The binder covers a patch of strands and adjoining loops on CusF, a Cu/Ag efflux protein from Gammaproteobacteria. It is an antibody Fv with a heavy chain (HC) and a light chain (LC), each numbered sequentially. Every structure and binding effect here comes from computation, not experiment.

Target: MKNTFVRFAAVAALSLAAITAQATVNTYQAHGSVVAVNAADQTITVKQDAVSELGWPARTFTYKANGSNVLNGIEAGQTVDVKFTSSNTFNANAHFVTPVSQ

Starting design: VH: EVQLLESGGGLVQPGGSLRLSCAVSGITFSKYYMNWVRQAPGKGLEWIGIIDTGGSAVYATWAKGRFTISRDNSKNTVYLQMNSLRAEDTAVYYCARLKFGYVSAFALDLWGQGTLVTVSS VL: DIQMTQSPSSVSASVGDRVTITCQSSPSVYDEEISWYQQKPGKAPKLLIYEASTLQSGVPSRFSGSGSGTDFTLTISSLQPEDFATYYCGGWDTTSNTATFGGGTKVEIK

Predicted structure:
Amino acid sequence: MKNTFVRFAAVAALSLAAITAQATVNTYQAHGSVVAVNAADQTITVKQDAVSELGWPARTFTYKANGSNVLNGIEAGQTVDVKFTSSNTFNANAHFVTPVSQ
Amino acid sequence: EVQLLESGGGLVQPGGSLRLSCAVSGITFSKYYMNWVRQAPGKGLEWIGIIDTGGSAVYATWAKGRFTISRDNSKNTVYLQMNSLRAEDTAVYYCARLKFGYVSAFALDLWGQGTLVTVSS
Amino acid sequence: DIQMTQSPSSVSASVGDRVTITCQSSPSVYDEEISWYQQKPGKAPKLLIYEASTLQSGVPSRFSGSGSGTDFTLTISSLQPEDFATYYCGGWDTTSNTATFGGGTKVEIK
């Protein structure tokens, strides 16, 4: 039913699949322009449109990439869609960053 | 009328602890992020940290580990717990509202009058 | 944490003068996350400008802000006696989730 939630359990199910009831983890999407990518910190900074599901207005926000492959091929200046999870205002994990044409 | 009123300041010895309170009235406190900012005598403003509506907080690097921000939305109050106090923590401590709910621009549009903390033997 | 370097540290000017105060961040901040404050002796700071250039309600139009990236400016177009105060910039670093104030600029009326 909540298959739109990002579950890292695809990876965790292979390792142990400790089927504890995880807190529901909502997945959101943001659209914007990449301002910076920091490979050493595994972060991406995006000047993004509002995320109405969270009540976020348009803002510049920095995501922690949830894996080294998330930022592969992503460069400043690109327009992207970011799929992310968040439990508070300050921290969000990007799970997919997808370049989009214009 | 909106009011932010800090309290709990005073004289404390080095190594001591102190908890400051900021009572908020005249706005829907639960929808705003709250900040603590300090100012040593004759010095500039120094940001301590911010707490979101759900109680998650982030801090200036120098404050992590010694200072903790918490809130009680049912009491319209934000707190600053200060531990292992040092002489350089002597300052006026302000609470301040982030202008925009939990969103974007860093802008502190409402400030309390401040409470003085003096750390001295 | 970002560093905000404010200059000058003080300025002495006459009523009617144009006063320019600068704030330089290291690393870059985005203009929607920069604000300017006025503080008079014994008082709490007062927000003047937010989002680098948007005037806070009730603030006189002689105050203006500009800039982006690393360099930001507060301008008082015609200094008035009530503008004697210390001015601070403040910025947010989205990568570290911290804010920092500049060191302040004391404006003295000659």

Each round makes substitutions in the parent, the best design so far, and compares the variant with it.

Round 1 pairs HC p.Asp52Ile with LC p.Thr94Asn. HC Asp52, in CDR-H2, hydrogen-bonds to the backbone of target Thr89 and rests against target Thr89 and Phe90. LC Thr94, in CDR-L3, hydrogen-bonds to target Thr62. What happens to predicted binding?

Result: It gets much weaker, with no reliable pose. Disturbing polar contacts on both chains may be responsible, but the two effects cannot be separated.

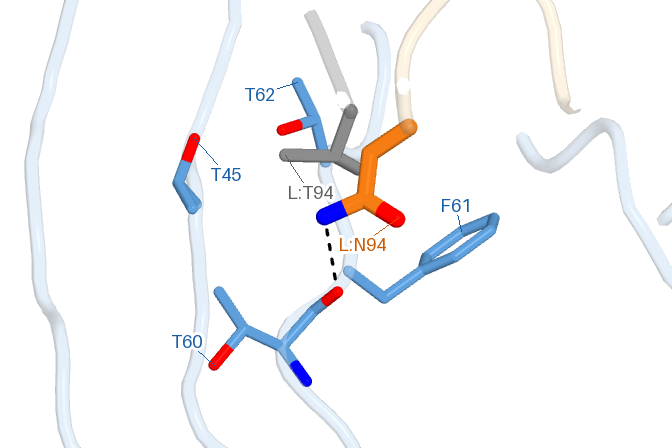
LC p.Thr94Asn near target Thr45, Thr60, Phe61 and Thr62; close-ups show the old side chain gray, the new one orange and the target blue. Each close-up shows one of several predicted models, with close polar atoms joined by dashes; the description keeps to bonds found in a majority of the models.

Round 2 tries LC p.Glu33Leu in CDR-L1, where the glutamate only grazes target Thr60. Would this variant be expected to bind less well than the parent?

Result: No, better, and it becomes the parent. Leucine makes no lasting target contact, and HC Ser104 loses touch with target Arg59, so contacts do not explain the gain. Removing a charge beside acidic LC Asp31 and Glu32 may settle the loop.

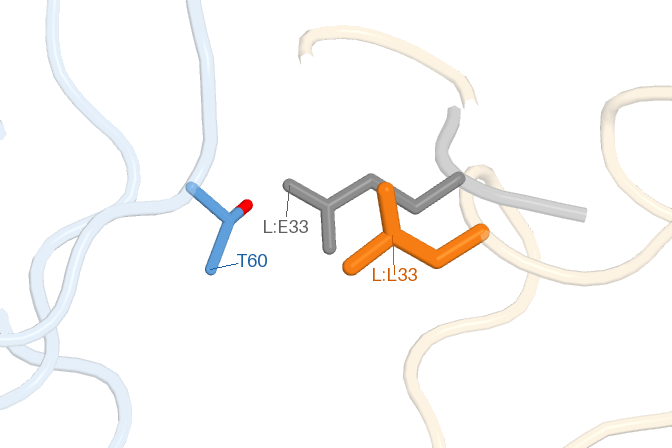
LC p.Glu33Leu beside target Thr60.

Round 3 combines HC p.Val58Asp and LC p.Thr95Leu. The valine packs against target Phe90, while the threonine brushes target Thr62. Does the pair compromise predicted recognition?

Result: Yes, severely, and no convincing complex emerges. A carboxylate is a poor partner for a phenyl face, although the leucine could also contribute.

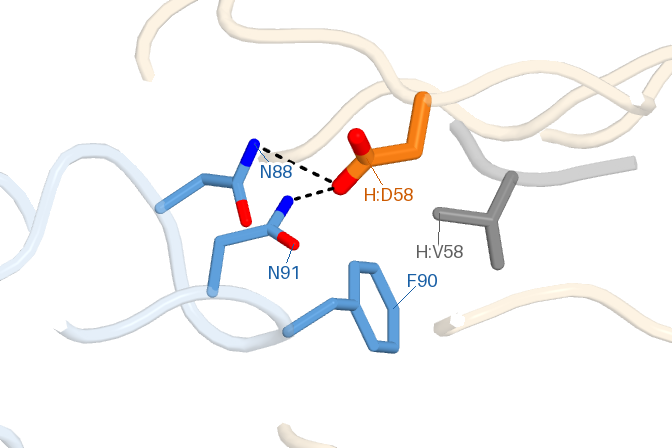
HC p.Val58Asp near target Asn88, Phe90 and Asn91.

Round 4 tests HC p.Ser56Tyr in CDR-H2, where serine lies against target Asn88. Is this variant predicted to be the better binder?

Result: Yes, and it is carried forward. Tyrosine keeps that contact, reaches target Phe90 and hydrogen-bonds to target Asn91. A long aromatic side chain with a polar tip seems to suit this mixed surface.

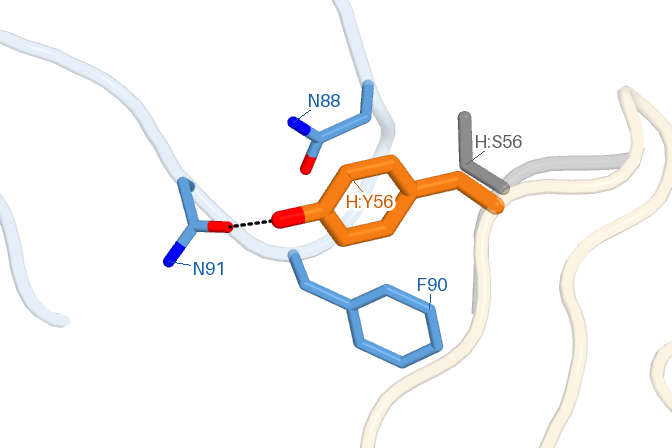
HC p.Ser56Tyr with target Asn88, Phe90 and Asn91.

Round 5 makes HC p.Tyr56Ser and HC p.Val103Gly. The tyrosine contacts target Asn88, Phe90 and Asn91; the valine, in CDR-H3, skims target Arg59 and Phe90. Will the modelled binder engage the target more strongly?

Result: No, far less strongly. Ser56 hardly reaches the target. Gly103 forms a backbone hydrogen bond with target Thr60, while HC Tyr102 shifts from target Trp56 and Pro57 to Phe61 and Phe90. Both the missing ring and this rearrangement may be costly.

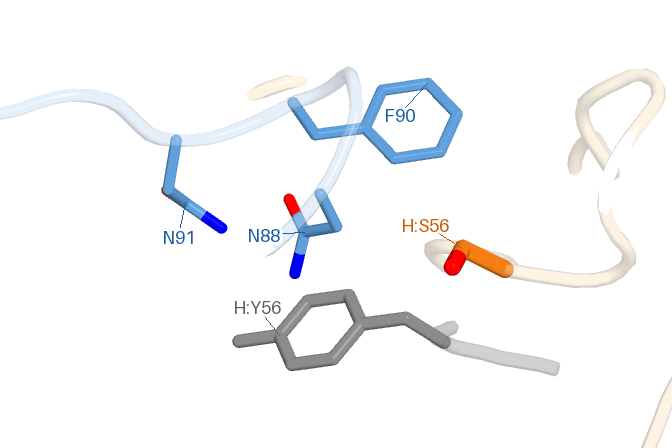
HC p.Tyr56Ser with target Asn88, Phe90 and Asn91.

Round 6 brings HC p.Tyr102Val and LC p.Trp92Tyr. HC Tyr102 lies across target Gly55, Trp56, Pro57 and Thr89, and LC Trp92 leans on target Phe90. Should you prioritize this pair?

Result: No, predicted binding falls. Val102 touches target Pro57, Arg59 and Thr89, while Tyr92 scarcely meets Phe90. Either smaller side chain could account for the decline.

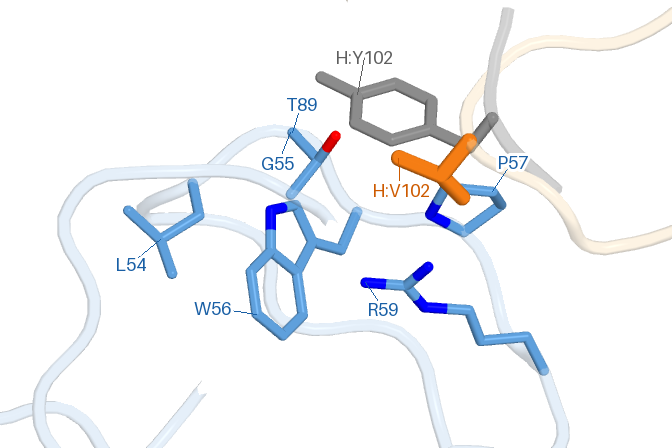
HC p.Tyr102Val near target Leu54 to Pro57, Arg59 and Thr89.

Round 7 tries LC p.Leu33Tyr, replacing a leucine with no persistent target contact. What happens to computed binding?

Result: It weakens. Yet tyrosine hydrogen-bonds to the backbone of target Thr60, HC Tyr102 bonds to that of target Leu54, and HC Val103 meets target Phe90. The ring may fit its own loop less well than leucine; added contacts do not guarantee improvement.

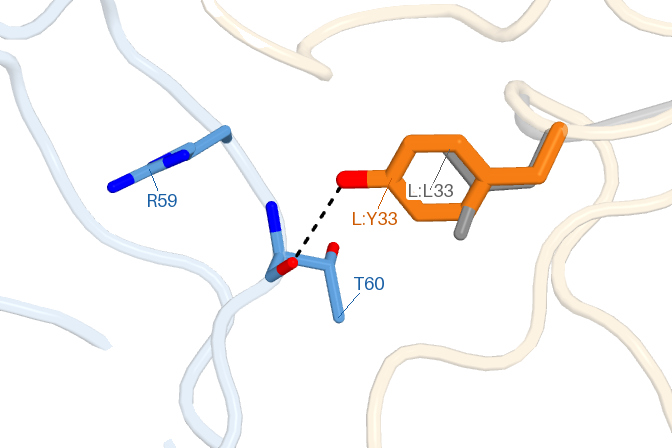
LC p.Leu33Tyr beside target Arg59 and Thr60.

Round 8 makes LC p.Val29Ile, at a CDR-L1 position without steady target contact. Would the variant be predicted to bind less well?

Result: Yes, less well. Isoleucine also stays clear of the target, so contacts offer no explanation. Its extra bulk might disturb the loop.

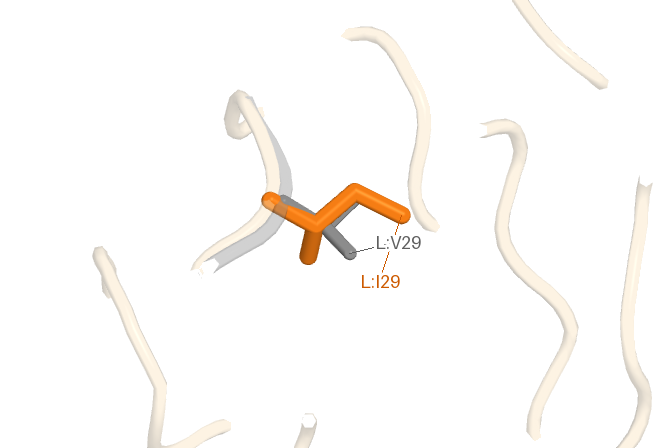
LC p.Val29Ile, with no target residue close enough to draw.

Round 9 tests HC p.Ile50Phe, where the CDR-H2 isoleucine sits against target Phe90. Does this compromise modelled recognition?

Result: Yes, badly, and the binder cannot be placed with confidence. Both residues are hydrophobic, but the rigid ring probably crowds the space that target Phe90 needs.

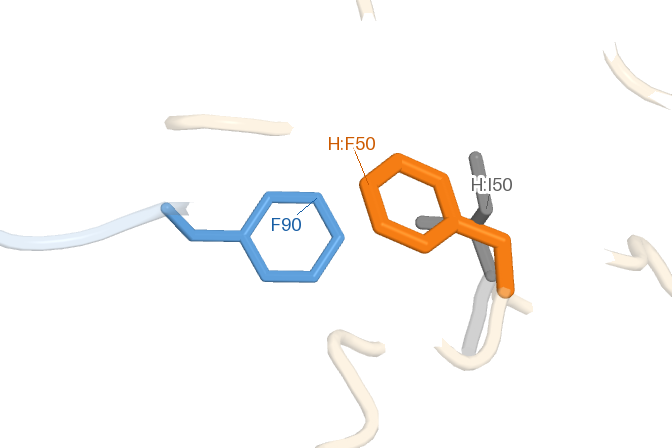
HC p.Ile50Phe, laid onto the parent's pose, with target Phe90.

Round 10 introduces LC p.Asn97Asp. This CDR-L3 asparagine touches target Phe90 and hydrogen-bonds to its backbone. Is the variant predicted to be the better binder?

Result: No, far worse, with no dependable pose. Aspartate has a similar shape but lacks the amide donor, so it likely breaks the bond and puts a charge beside the ring.

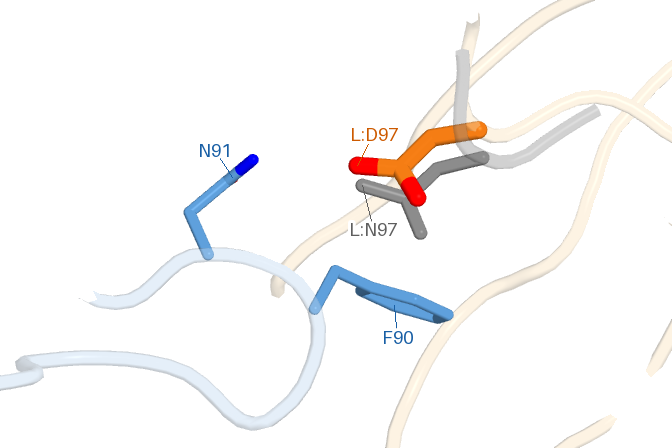
LC p.Asn97Asp, laid onto the parent's pose, with target Phe90 and Asn91.

Round 11 makes HC p.Asp52Asn. In this parent, the aspartate hydrogen-bonds to target Thr89 and contacts target Phe90. Will the variant be expected to engage more strongly?

Result: No, much less strongly, and its placement is uncertain. Target Thr89 may need the carboxylate as an acceptor, which would also fit the outcome with isoleucine in round 1.

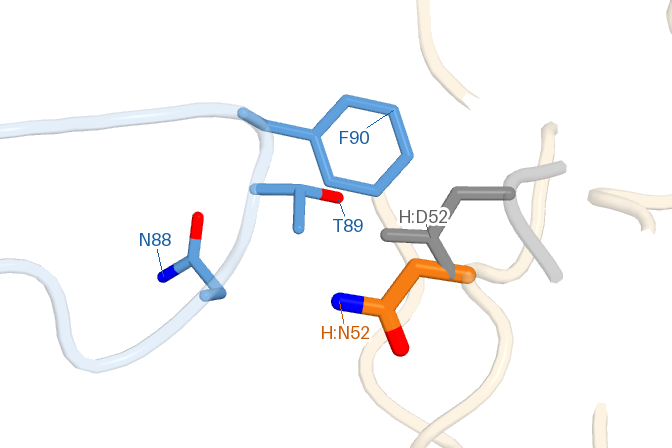
HC p.Asp52Asn near target Asn88, Thr89 and Phe90.

Round 12 tries LC p.Trp92Ile, replacing the indole that rests on target Phe90. Should this go on your list of binders to make?

Result: No, predicted binding drops sharply and no trustworthy pose remains. Hydrophobicity alone seems insufficient. The broad indole probably matters, consistent with tyrosine's faint contact in round 6.

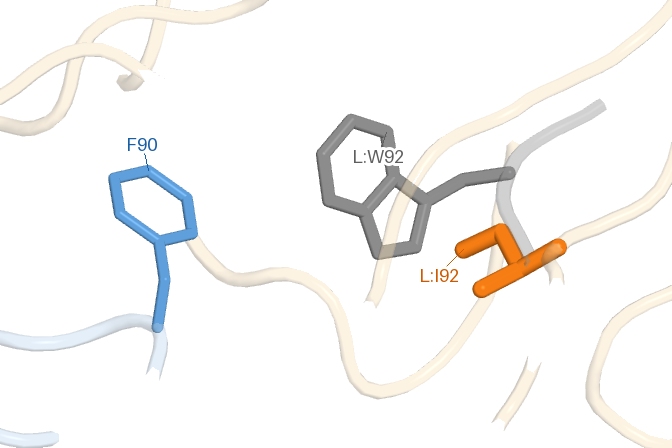
LC p.Trp92Ile beside target Phe90.

Round 13 tests LC p.Glu32Asp, where the CDR-L1 glutamate hydrogen-bonds to target Thr60. What happens to modelled binding?

Result: It gets weaker. Aspartate loses contact, apparently too short to reach. LC Asp31 takes over at target Thr60 and touches target Arg59, but LC Tyr30 leaves target Thr45 and LC Thr94 loses a hydrogen bond to target Thr62.

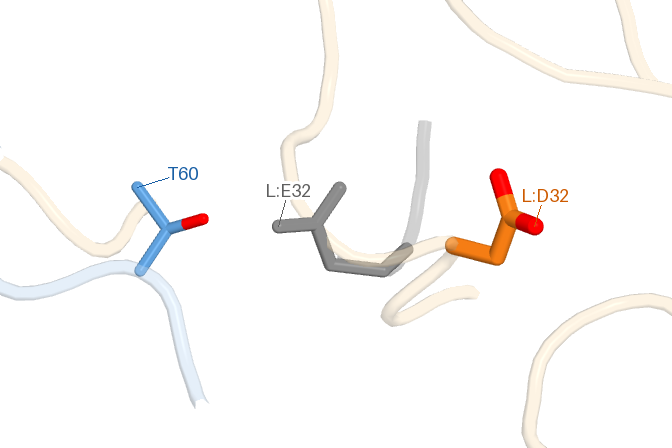
LC p.Glu32Asp beside target Thr60.

Round 14 makes HC p.Tyr102His, where tyrosine covers target Gly55 to Pro57 and Thr89. Would you expect the variant to bind less well?

Result: Yes, it is predicted to. Histidine hydrogen-bonds to the backbone of target Gly55 and touches target Trp56, Pro57, Arg59 and Thr89, while LC Asn97 gains a bond to target Asn91. These contacts leave the decline unexplained.

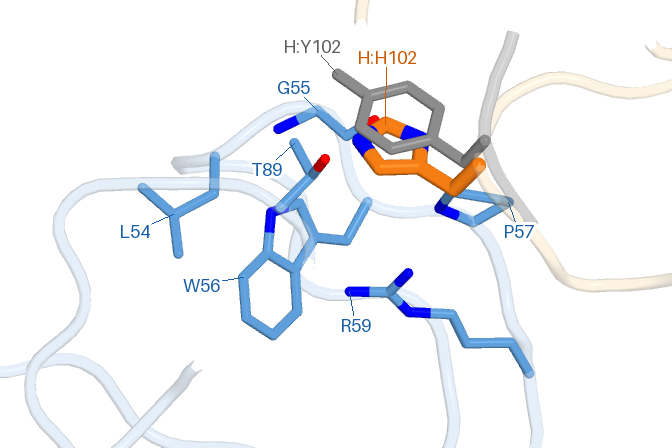
HC p.Tyr102His near target Leu54 to Pro57, Arg59 and Thr89.

Round 15 pairs HC p.Tyr56Ser with HC p.Tyr102Gly. Tyr56 contacts target Asn88, Phe90 and Asn91, and Tyr102 spans target Gly55 to Pro57 and Thr89. Does removing both rings compromise predicted recognition?

Result: No, recognition improves, giving a new parent. Ser56 touches only target Asn88, the Gly102 backbone hydrogen-bonds to target Arg59, and HC Asp52 packs against target Thr89. Since serine trails tyrosine in round 4, glycine probably supplies the gain, perhaps by letting CDR-H3 settle closer.

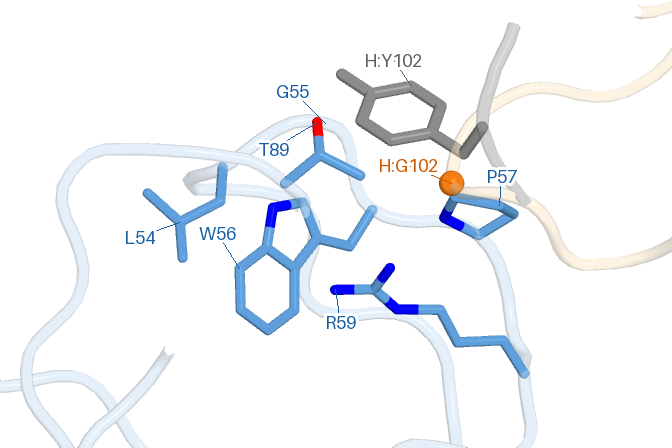
HC p.Tyr102Gly near target Leu54 to Pro57, Arg59 and Thr89.

Round 16 combines HC p.Tyr33Phe and HC p.Ser56Tyr. Tyr33, in CDR-H1, hydrogen-bonds to target Thr89 and lies against it and target Phe90; Ser56 touches target Asn88. Is this variant predicted to be the better binder?

Result: Yes, and both substitutions are kept. Phe33 retains the packing without the hydrogen bond, while Tyr56 regains target Phe90 and Asn91. Round 4 suggests that Tyr56 helps, but the effect of Phe33 alone is unknown.

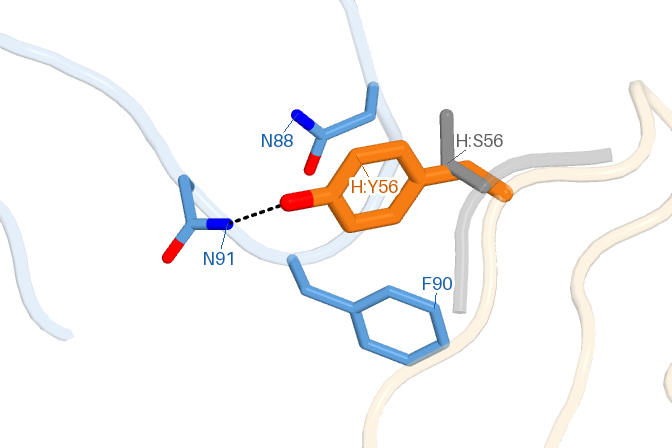
HC p.Ser56Tyr with target Asn88, Phe90 and Asn91.

Round 17 tries HC p.Gly102Thr, where the glycine backbone hydrogen-bonds to target Arg59. Will the modelled binder engage more strongly?

Result: No, far less strongly. Threonine touches target Trp56, Pro57, Arg59 and Thr89, but the backbone bond disappears, as does the parent's contact between HC Ser104 and target Arg59. Tyrosine, valine and histidine also lack that bond, suggesting that it needs glycine's small size or flexibility.

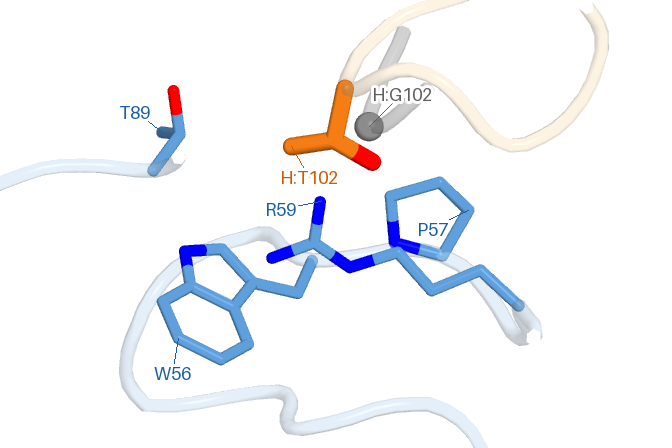
HC p.Gly102Thr near target Trp56, Pro57, Arg59 and Thr89.

The best design overall comes from round 16. It carries HC p.Tyr33Phe, p.Ser56Tyr and p.Tyr102Gly with LC p.Glu33Leu, and is predicted to bind far better than the starting design, through a confidently modelled interface.

Final design: VH: EVQLLESGGGLVQPGGSLRLSCAVSGITFSKYFMNWVRQAPGKGLEWIGIIDTGGYAVYATWAKGRFTISRDNSKNTVYLQMNSLRAEDTAVYYCARLKFGGVSAFALDLWGQGTLVTVSS VL: DIQMTQSPSSVSASVGDRVTITCQSSPSVYDELISWYQQKPGKAPKLLIYEASTLQSGVPSRFSGSGSGTDFTLTISSLQPEDFATYYCGGWDTTSNTATFGGGTKVEIK

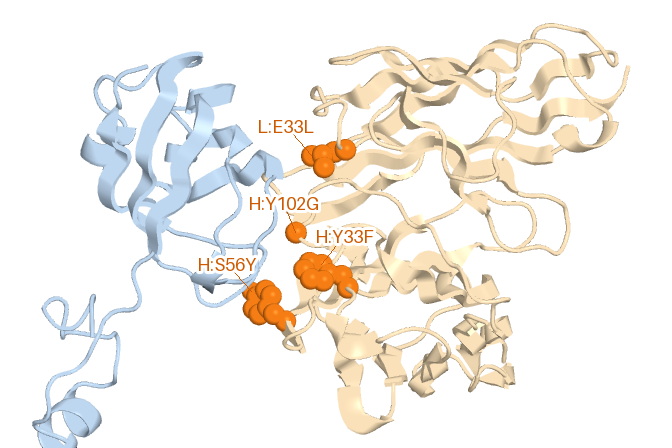
The final complex, with the target pale blue, the binder pale orange and side chains that differ from the start as orange spheres.

The predictions favor a close-fitting enclosure for target Phe90: aliphatic HC Ile50 and Val58, aromatic rings at HC 33 and 56, and the broad LC Trp92. Around it, they favor a carboxylate at HC 52 for target Thr89, an amide at LC 97 for the Phe90 backbone, and the HC Tyr56 hydroxyl for target Asn91.

Along the strands, the preferred design uses HC Gly102 and Ser104 at target Arg59, the long LC Glu32 at target Thr60, LC Thr94 at target Thr62, and the LC Tyr30 ring over target Val35, Thr45 and Thr60. Just off the interface, LC Val29 and Leu33 fare best among the residues tried.

The predictions argue against crowding target Phe90, adding charge beside it, shrinking LC Trp92, shortening LC Glu32 or putting a side chain back at HC 102. They also discourage exchanging acid and amide at HC 52 or LC 97, however conservative those substitutions look.